Mutational analysis of an antibody Fv modelled against the acetolactate synthase small subunit

The antibody covers a largely helical surface of the gammaproteobacterial acetolactate synthase small subunit, where acidic and basic side chains lie beside a small hydrophobic patch. All structures and outcomes described here come from computation, not from experiment.

Target sequence: MLSGKIMLVKIQASGYGRDEVKRNTEIFRGQIIDVTPSLYTVQLAGTSDKLDAFLASIRDVAKIVEVARSGVVGLSRGDKIMR

Starting Fv: VH: EVQLVESGGGLVQPGGSLRLSCAASGFTFSYSYMNWVRQAPGKGLEWVGEIRNKADGGTTHYAESVKGRFTISRDDSKNSLYLQMNSLKTEDTAVYYCARARIFYLEGILIRRPLYPWGQGTTVTVSS VL: DIVMTQTPLSLSVTPGQPASISCKSSQSLRNHPRVTALNWVLQKPGQSPQRLIYEVSYRASGVPDRFSGSGSGTDFTLKISRVEAEDVGVYYCMQSFNLYTFGQGTKLEIK

Numbering is sequential along each chain, and residues without a chain label belong to the target. Initially, heavy-chain CDR-H3 spans Glu20, Asn24, Ile27, Phe28 and Ser57, while the light chain meets Tyr16, Arg23, Ile27 and Arg29. Each variant is compared with the parent sequence, the best design up to that point.

Light-chain Arg30→Leu + Val56→Ala alters CDR-L1 and CDR-L2 residues that have no stable target contact. The substitutions enhance predicted affinity and enter the parent sequence. Neither new residue engages the target, so contacts do not explain the gain.

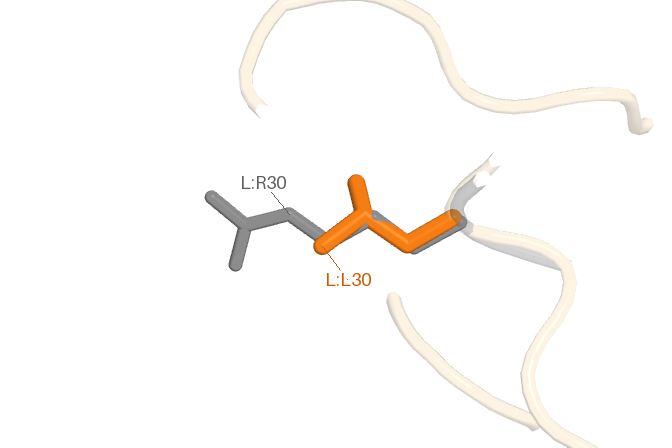
Light-chain Arg30→Leu, with the old side chain gray and the new one orange; target residues, otherwise blue, are too distant to appear. The close-ups each come from a single predicted structure, whose polar contacts are dashed; the text counts only contacts that most of the models share.

Heavy-chain Phe104→Tyr + Tyr105→Trp changes two CDR-H3 aromatics, the first lying against Asn24, Ile27, Phe28 and Ser57, the second grazing Phe28 and Ala53. For this variant, computed affinity declines. The new tyrosine misses Asn24, and the tryptophan remains peripheral. A hydroxyl may suit this largely hydrophobic patch poorly, although either mutation could be responsible.

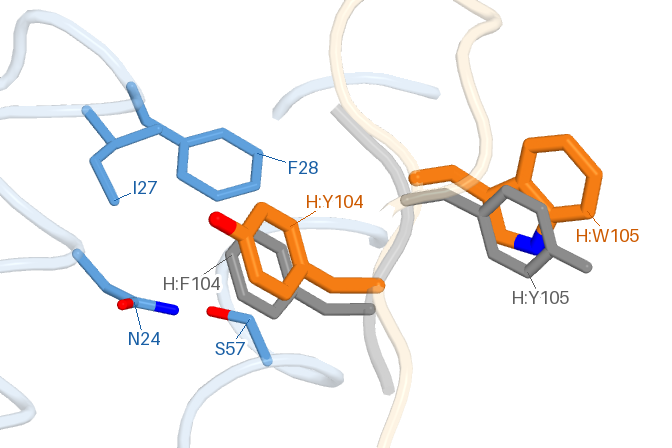
Heavy-chain Phe104→Tyr + Tyr105→Trp with target Asn24, Ile27, Phe28 and Ser57.

Heavy-chain Tyr31→Asp + Arg113→Lys replaces a CDR-H1 tyrosine resting on Arg59 and Asp60, and a CDR-H3 arginine that forms a salt bridge with Glu20 and a hydrogen bond with Asn24. The model indicates severely impaired binding. Lysine keeps both interactions, whereas aspartate loses the packing and sits near Asp60, suggesting a cost from charge repulsion.

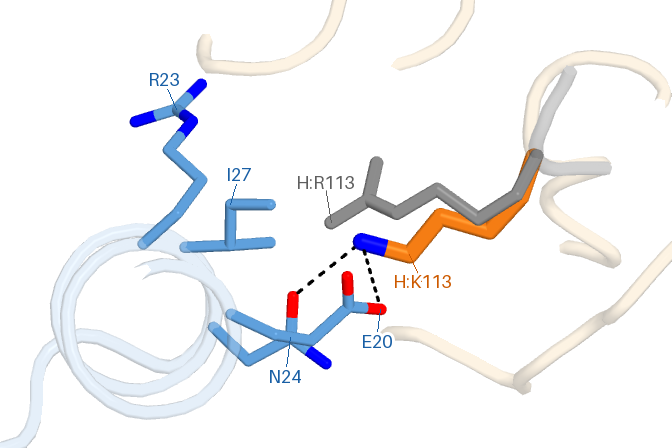
Heavy-chain Arg113→Lys with target Glu20, Arg23, Asn24 and Ile27.

Heavy-chain Tyr31→Ile + Arg102→Asn removes the same tyrosine and a CDR-H3 arginine that pairs with Glu20, hydrogen-bonds to the Ser57 backbone and touches Val61. The substitutions sharply reduce predicted affinity, and no reliable binding geometry emerges. Asparagine is probably too short to span those partners, and it has no charge to offer Glu20.

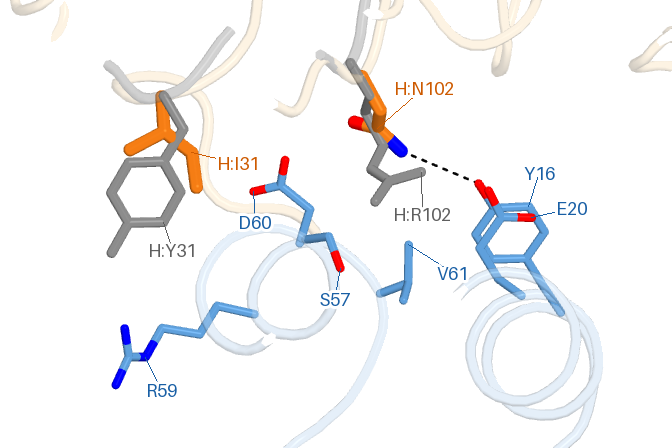
Heavy-chain Tyr31→Ile + Arg102→Asn with target Glu20, Ser57, Arg59, Asp60 and Val61.

Heavy-chain Tyr31→Asn + Arg113→Tyr again changes the ring on Arg59 and Asp60 and the arginine at Glu20 and Asn24. Computed affinity falls steeply. Asparagine makes no lasting contact, and heavy-chain Arg102 leaves Val61. The new tyrosine hydrogen-bonds to Asn24 and the Ser57 backbone, which apparently cannot offset the lost salt bridge and packing.

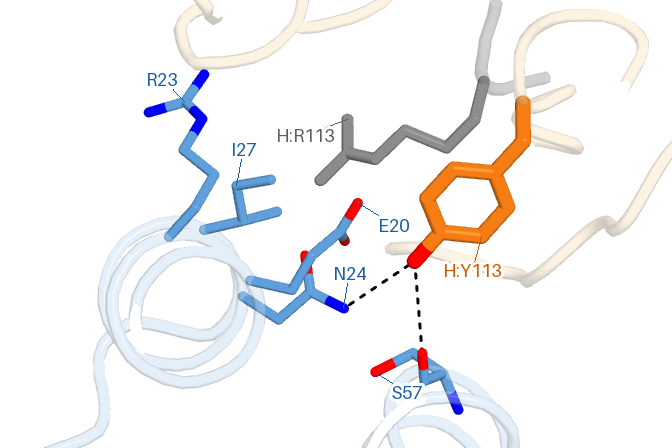
Heavy-chain Arg113→Tyr with target Glu20, Asn24 and Ser57.

In heavy-chain Leu106→Phe + light-chain Arg34→Tyr, the original leucine covers Ile27 and Phe28. The CDR-L1 arginine makes backbone-mediated hydrogen bonds with Arg23 and Ile27 and lies against Ile27 and the like-charged Arg29. Modelled binding is greatly impaired. The complex is too uncertain to assign contacts, though crowding by the rings is a possible cause.

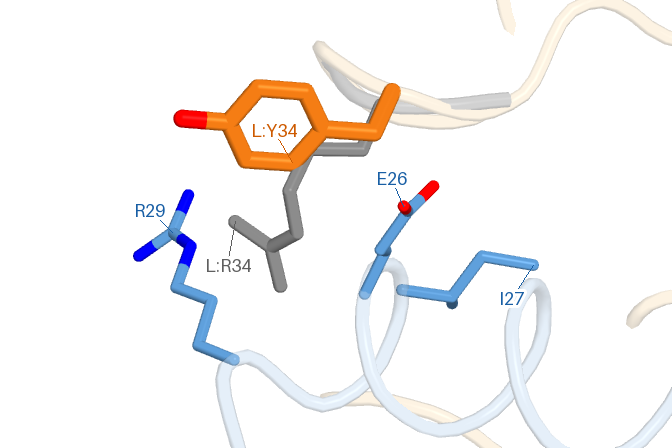
Light-chain Arg34→Tyr with target Glu26, Ile27 and Arg29.

Light-chain Tyr54→Glu + Ser61→Asn affects a framework tyrosine that brushes Glu20 and Arg23 and a CDR-L2 serine against Tyr16. The pair strongly reduces predicted affinity, leaving no dependable placement on the target. A carboxylate near Glu20 may be repelled, but its effect is not isolated.

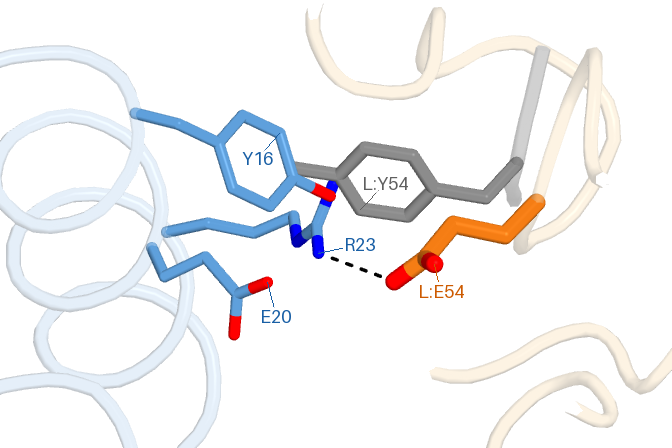
Light-chain Tyr54→Glu with target Tyr16, Glu20 and Arg23.

Heavy-chain Arg113→Gly + light-chain Glu55→Leu exchanges salt-bridge partners of Glu20 and Arg23, respectively. For this variant, expected affinity drops sharply. The model settles on no convincing complex, plausibly because neither replacement can pair with a charged residue.

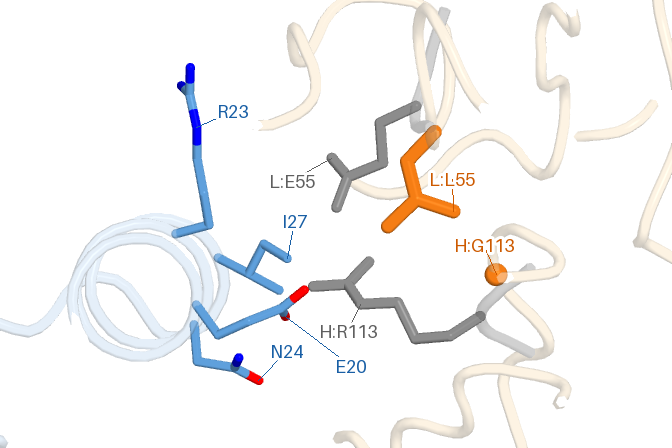
Heavy-chain Arg113→Gly + light-chain Glu55→Leu with target Glu20, Arg23, Asn24 and Ile27.

Heavy-chain Tyr31→Asp + Arg113→Leu revisits the packing against Arg59 and Asp60 and the bonds to Glu20 and Asn24. The model reports much weaker binding, with no trustworthy geometry. Leucine cannot make the arginine's polar interactions, and aspartate may again repel Asp60.

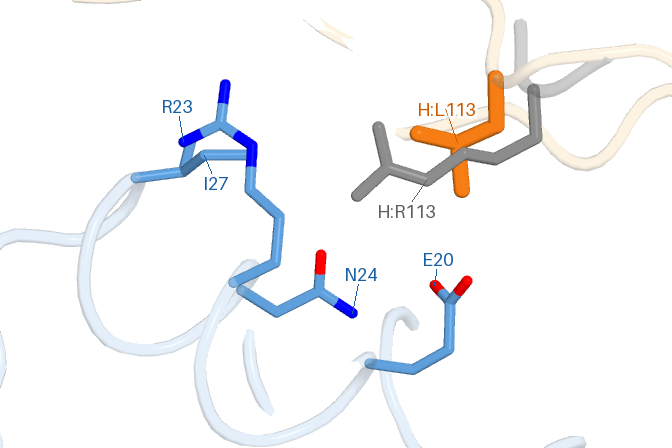
Heavy-chain Arg113→Leu with target Glu20, Arg23, Asn24 and Ile27.

Heavy-chain Arg102→His + light-chain Glu55→Met changes the arginine spanning Glu20, Ser57 and Val61 and the glutamate paired with Arg23. The substitutions greatly lower predicted affinity. New contacts cannot be read reliably, but the loss of complementary charge at both sites is a likely cause.

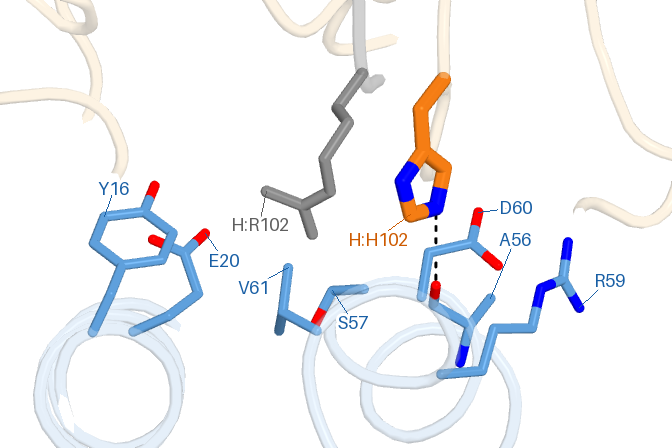
Heavy-chain Arg102→His with target Tyr16, Glu20, Ser57 and Val61.

Heavy-chain Arg102→Ser + Phe104→Leu alters that arginine together with the ring lying on Ile27 and Phe28. Computed affinity declines steeply. Both smaller residues only skim the target, suggesting that they lack the necessary reach. Elsewhere, heavy-chain Tyr116 replaces light-chain Ser61 against Tyr16, and light-chain Tyr54 settles on Arg23.

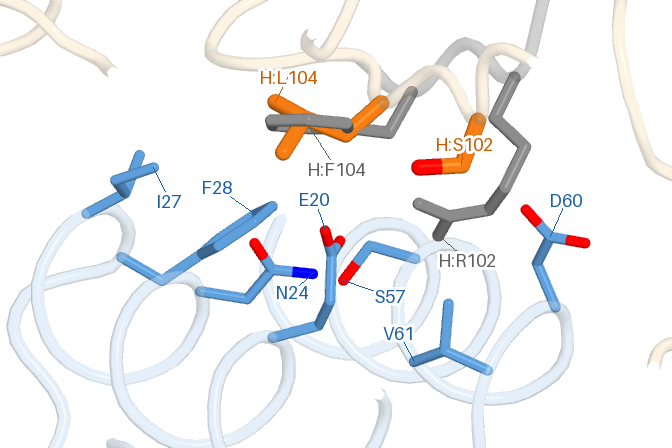
Heavy-chain Arg102→Ser + Phe104→Leu with target Glu20, Ile27, Phe28, Ser57 and Val61.

Light-chain Arg34→Thr changes only the arginine that contacts Arg23, Ile27 and Arg29. Modelled binding is severely impaired. Threonine keeps the hydrogen bonds and packing and removes the like-charge pairing, while light-chain Tyr54 gains Arg23 and heavy-chain Arg102 loses Val61. These shifts do not readily explain so large a loss, and they show that relieving an apparent repulsion need not help.

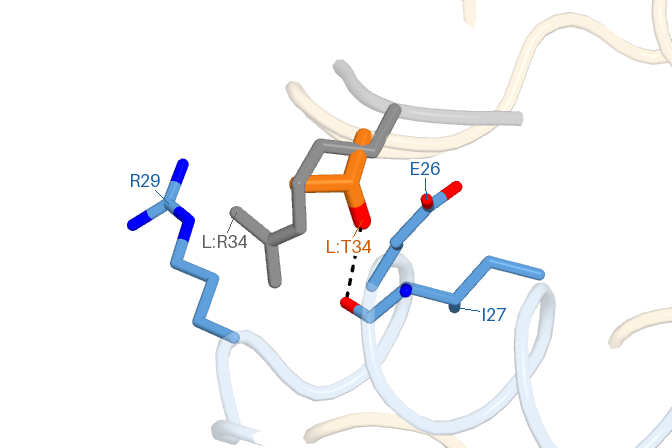
Light-chain Arg34→Thr with target Glu26, Ile27 and Arg29.

Light-chain Ser96→Asn changes a CDR-L3 residue with no persistent target contact. The substitution enhances predicted affinity and is carried forward. Asparagine also stays off the target, so its effect is presumably indirect. Heavy-chain Arg102 gains packing against Tyr16 and Asp60, and heavy-chain Tyr116 against Tyr16, while heavy-chain Arg113 loses its Asn24 bond and light-chain Ser61 leaves Tyr16.

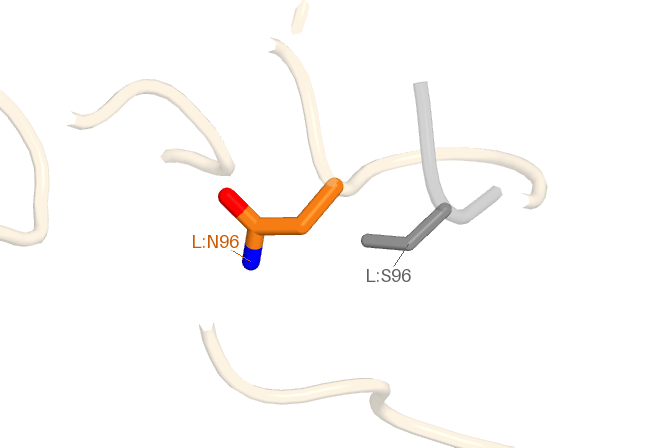
Light-chain Ser96→Asn, with no target residue near enough to show.

Light-chain Glu55→Asp + Ser61→Ile shortens the partner of Arg23 and replaces a serine that now touches Gly15 and hydrogen-bonds to Asp19. Computed affinity holds roughly steady, and the parent sequence is retained. Aspartate preserves the salt bridge, suggesting that charge matters more than length here. Isoleucine keeps the Gly15 contact and the backbone bond to Asp19 but loses the side-chain bond, while light-chain Tyr58 gains a hydrogen bond to Glu26.

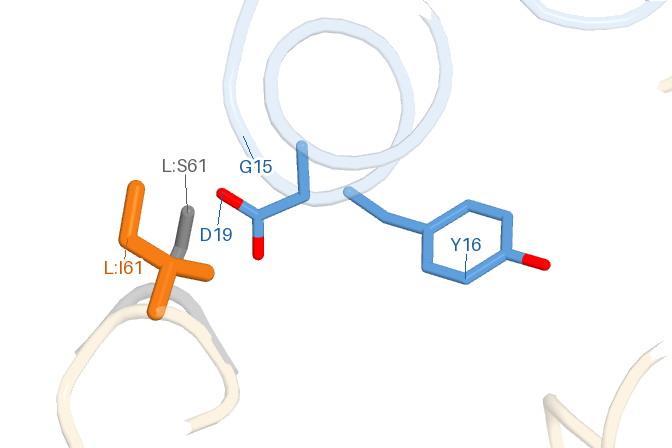
Light-chain Ser61→Ile with target Gly15, Tyr16 and Asp19.

Light-chain Tyr58→Arg + Ala60→Asp replaces a CDR-L2 tyrosine that lies against and hydrogen-bonds to Arg23, and an alanine grazing Asp19. The model indicates impaired binding. The arginine pairs with Glu26 but brings positive charge against Arg23, and the aspartate only brushes Tyr16. Heavy-chain Arg113 regains Asn24, but heavy-chain Arg102 loses Tyr16, light-chain Tyr54 loses Arg23, and light-chain Arg51 loses a salt bridge with Asp19. Repulsion and these losses may outweigh the new bonds.

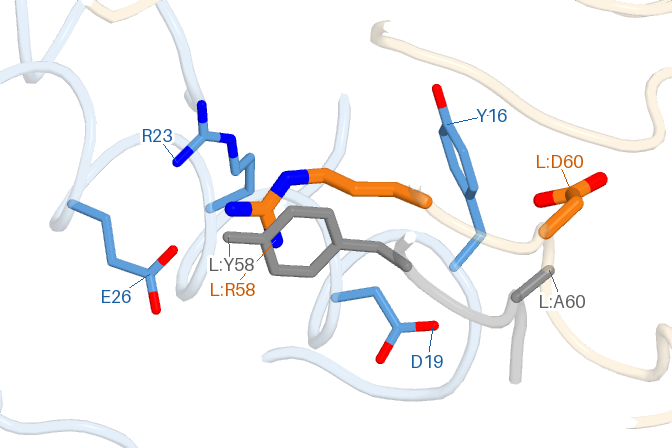
Light-chain Tyr58→Arg + Ala60→Asp with target Tyr16, Asp19, Arg23 and Glu26.

Light-chain Asn31→Pro + Tyr54→Trp changes a CDR-L1 residue without stable contacts and the framework tyrosine, now against Asp19 and Arg23. The substitutions enhance predicted affinity and join the parent sequence. Tryptophan covers Glu20 as well, and heavy-chain Arg113 recovers its Asn24 bond. Heavy-chain Arg102 loses packing against Glu20, and Asp19 loses its salt bridge to light-chain Arg51 and its bond to the light-chain Ser61 backbone. The larger ring may fill the interface better, although proline, which stays off the target, could help by stiffening its loop.

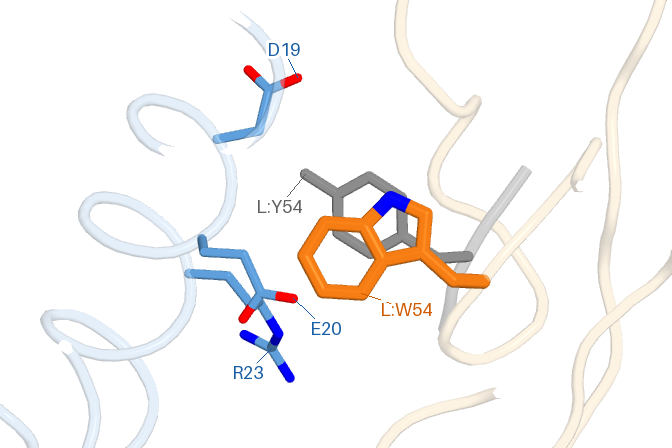
Light-chain Tyr54→Trp with target Asp19, Glu20 and Arg23.

Heavy-chain Phe27→Asn + Tyr105→Met alters a CDR-H1 residue with no lasting contact and the tyrosine grazing Phe28 and Ala53. Expected affinity is essentially unchanged, and the parent sequence stands. Both replacements remain peripheral, which probably explains the tolerance. Added packing of heavy-chain Thr28 against Asp60, and of heavy-chain Arg102 and Arg113 against Glu20, brings no evident benefit.

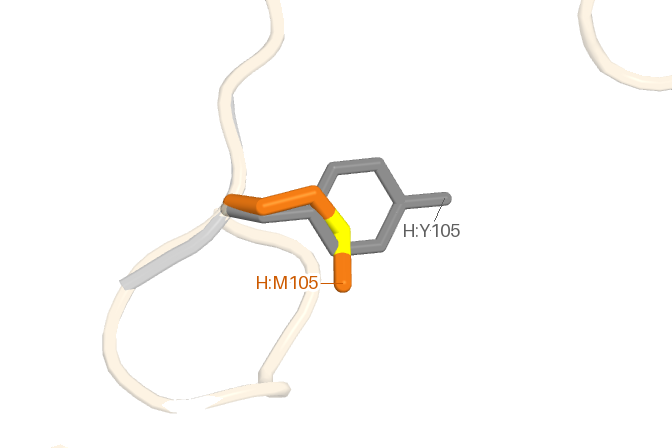
Heavy-chain Tyr105→Met, with no target residue near enough to show.

The best design carries light-chain Arg30→Leu + Asn31→Pro + Tyr54→Trp + Val56→Ala + Ser96→Asn. Its interface is confidently modelled, and its predicted binding is far better than that of the starting Fv.

Final Fv: VH: EVQLVESGGGLVQPGGSLRLSCAASGFTFSYSYMNWVRQAPGKGLEWVGEIRNKADGGTTHYAESVKGRFTISRDDSKNSLYLQMNSLKTEDTAVYYCARARIFYLEGILIRRPLYPWGQGTTVTVSS VL: DIVMTQTPLSLSVTPGQPASISCKSSQSLLPHPRVTALNWVLQKPGQSPQRLIWEASYRASGVPDRFSGSGSGTDFTLKISRVEAEDVGVYYCMQNFNLYTFGQGTKLEIK

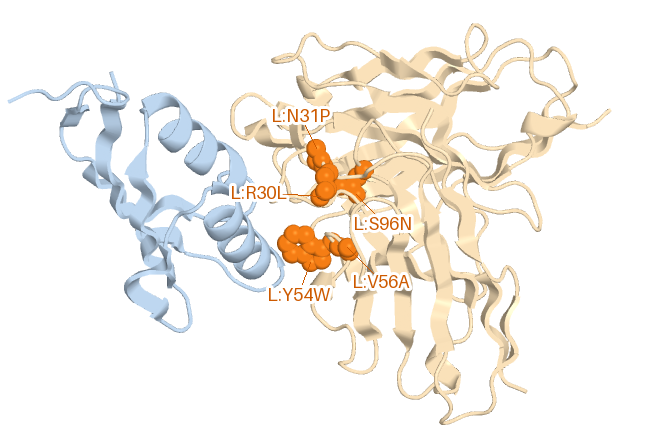
The final complex, with the target pale blue, the antibody pale orange and the mutated side chains as orange spheres.

The predictions favor charge complementarity at the center of this surface: arginines at heavy-chain 102 and 113 for Glu20, and glutamate or aspartate at light-chain 55 for Arg23. They favor heavy-chain Phe104 and Leu106 over the Ile27 and Phe28 patch, heavy-chain Tyr31 against Arg59 and Asp60, and light-chain Trp54 and Tyr58 around Arg23. Most of these preferences rest on paired mutations; only light-chain Arg34, favored despite neighboring Arg29, and light-chain Asn96 are supported by single changes. The predictions argue against shortening or neutralizing the interface arginines, placing acids near Glu20 or Asp60, and adding positive charge beside Arg23. The computed gains come from keeping the heavy-chain contacts while adjusting the light chain, often at positions that do not touch the target.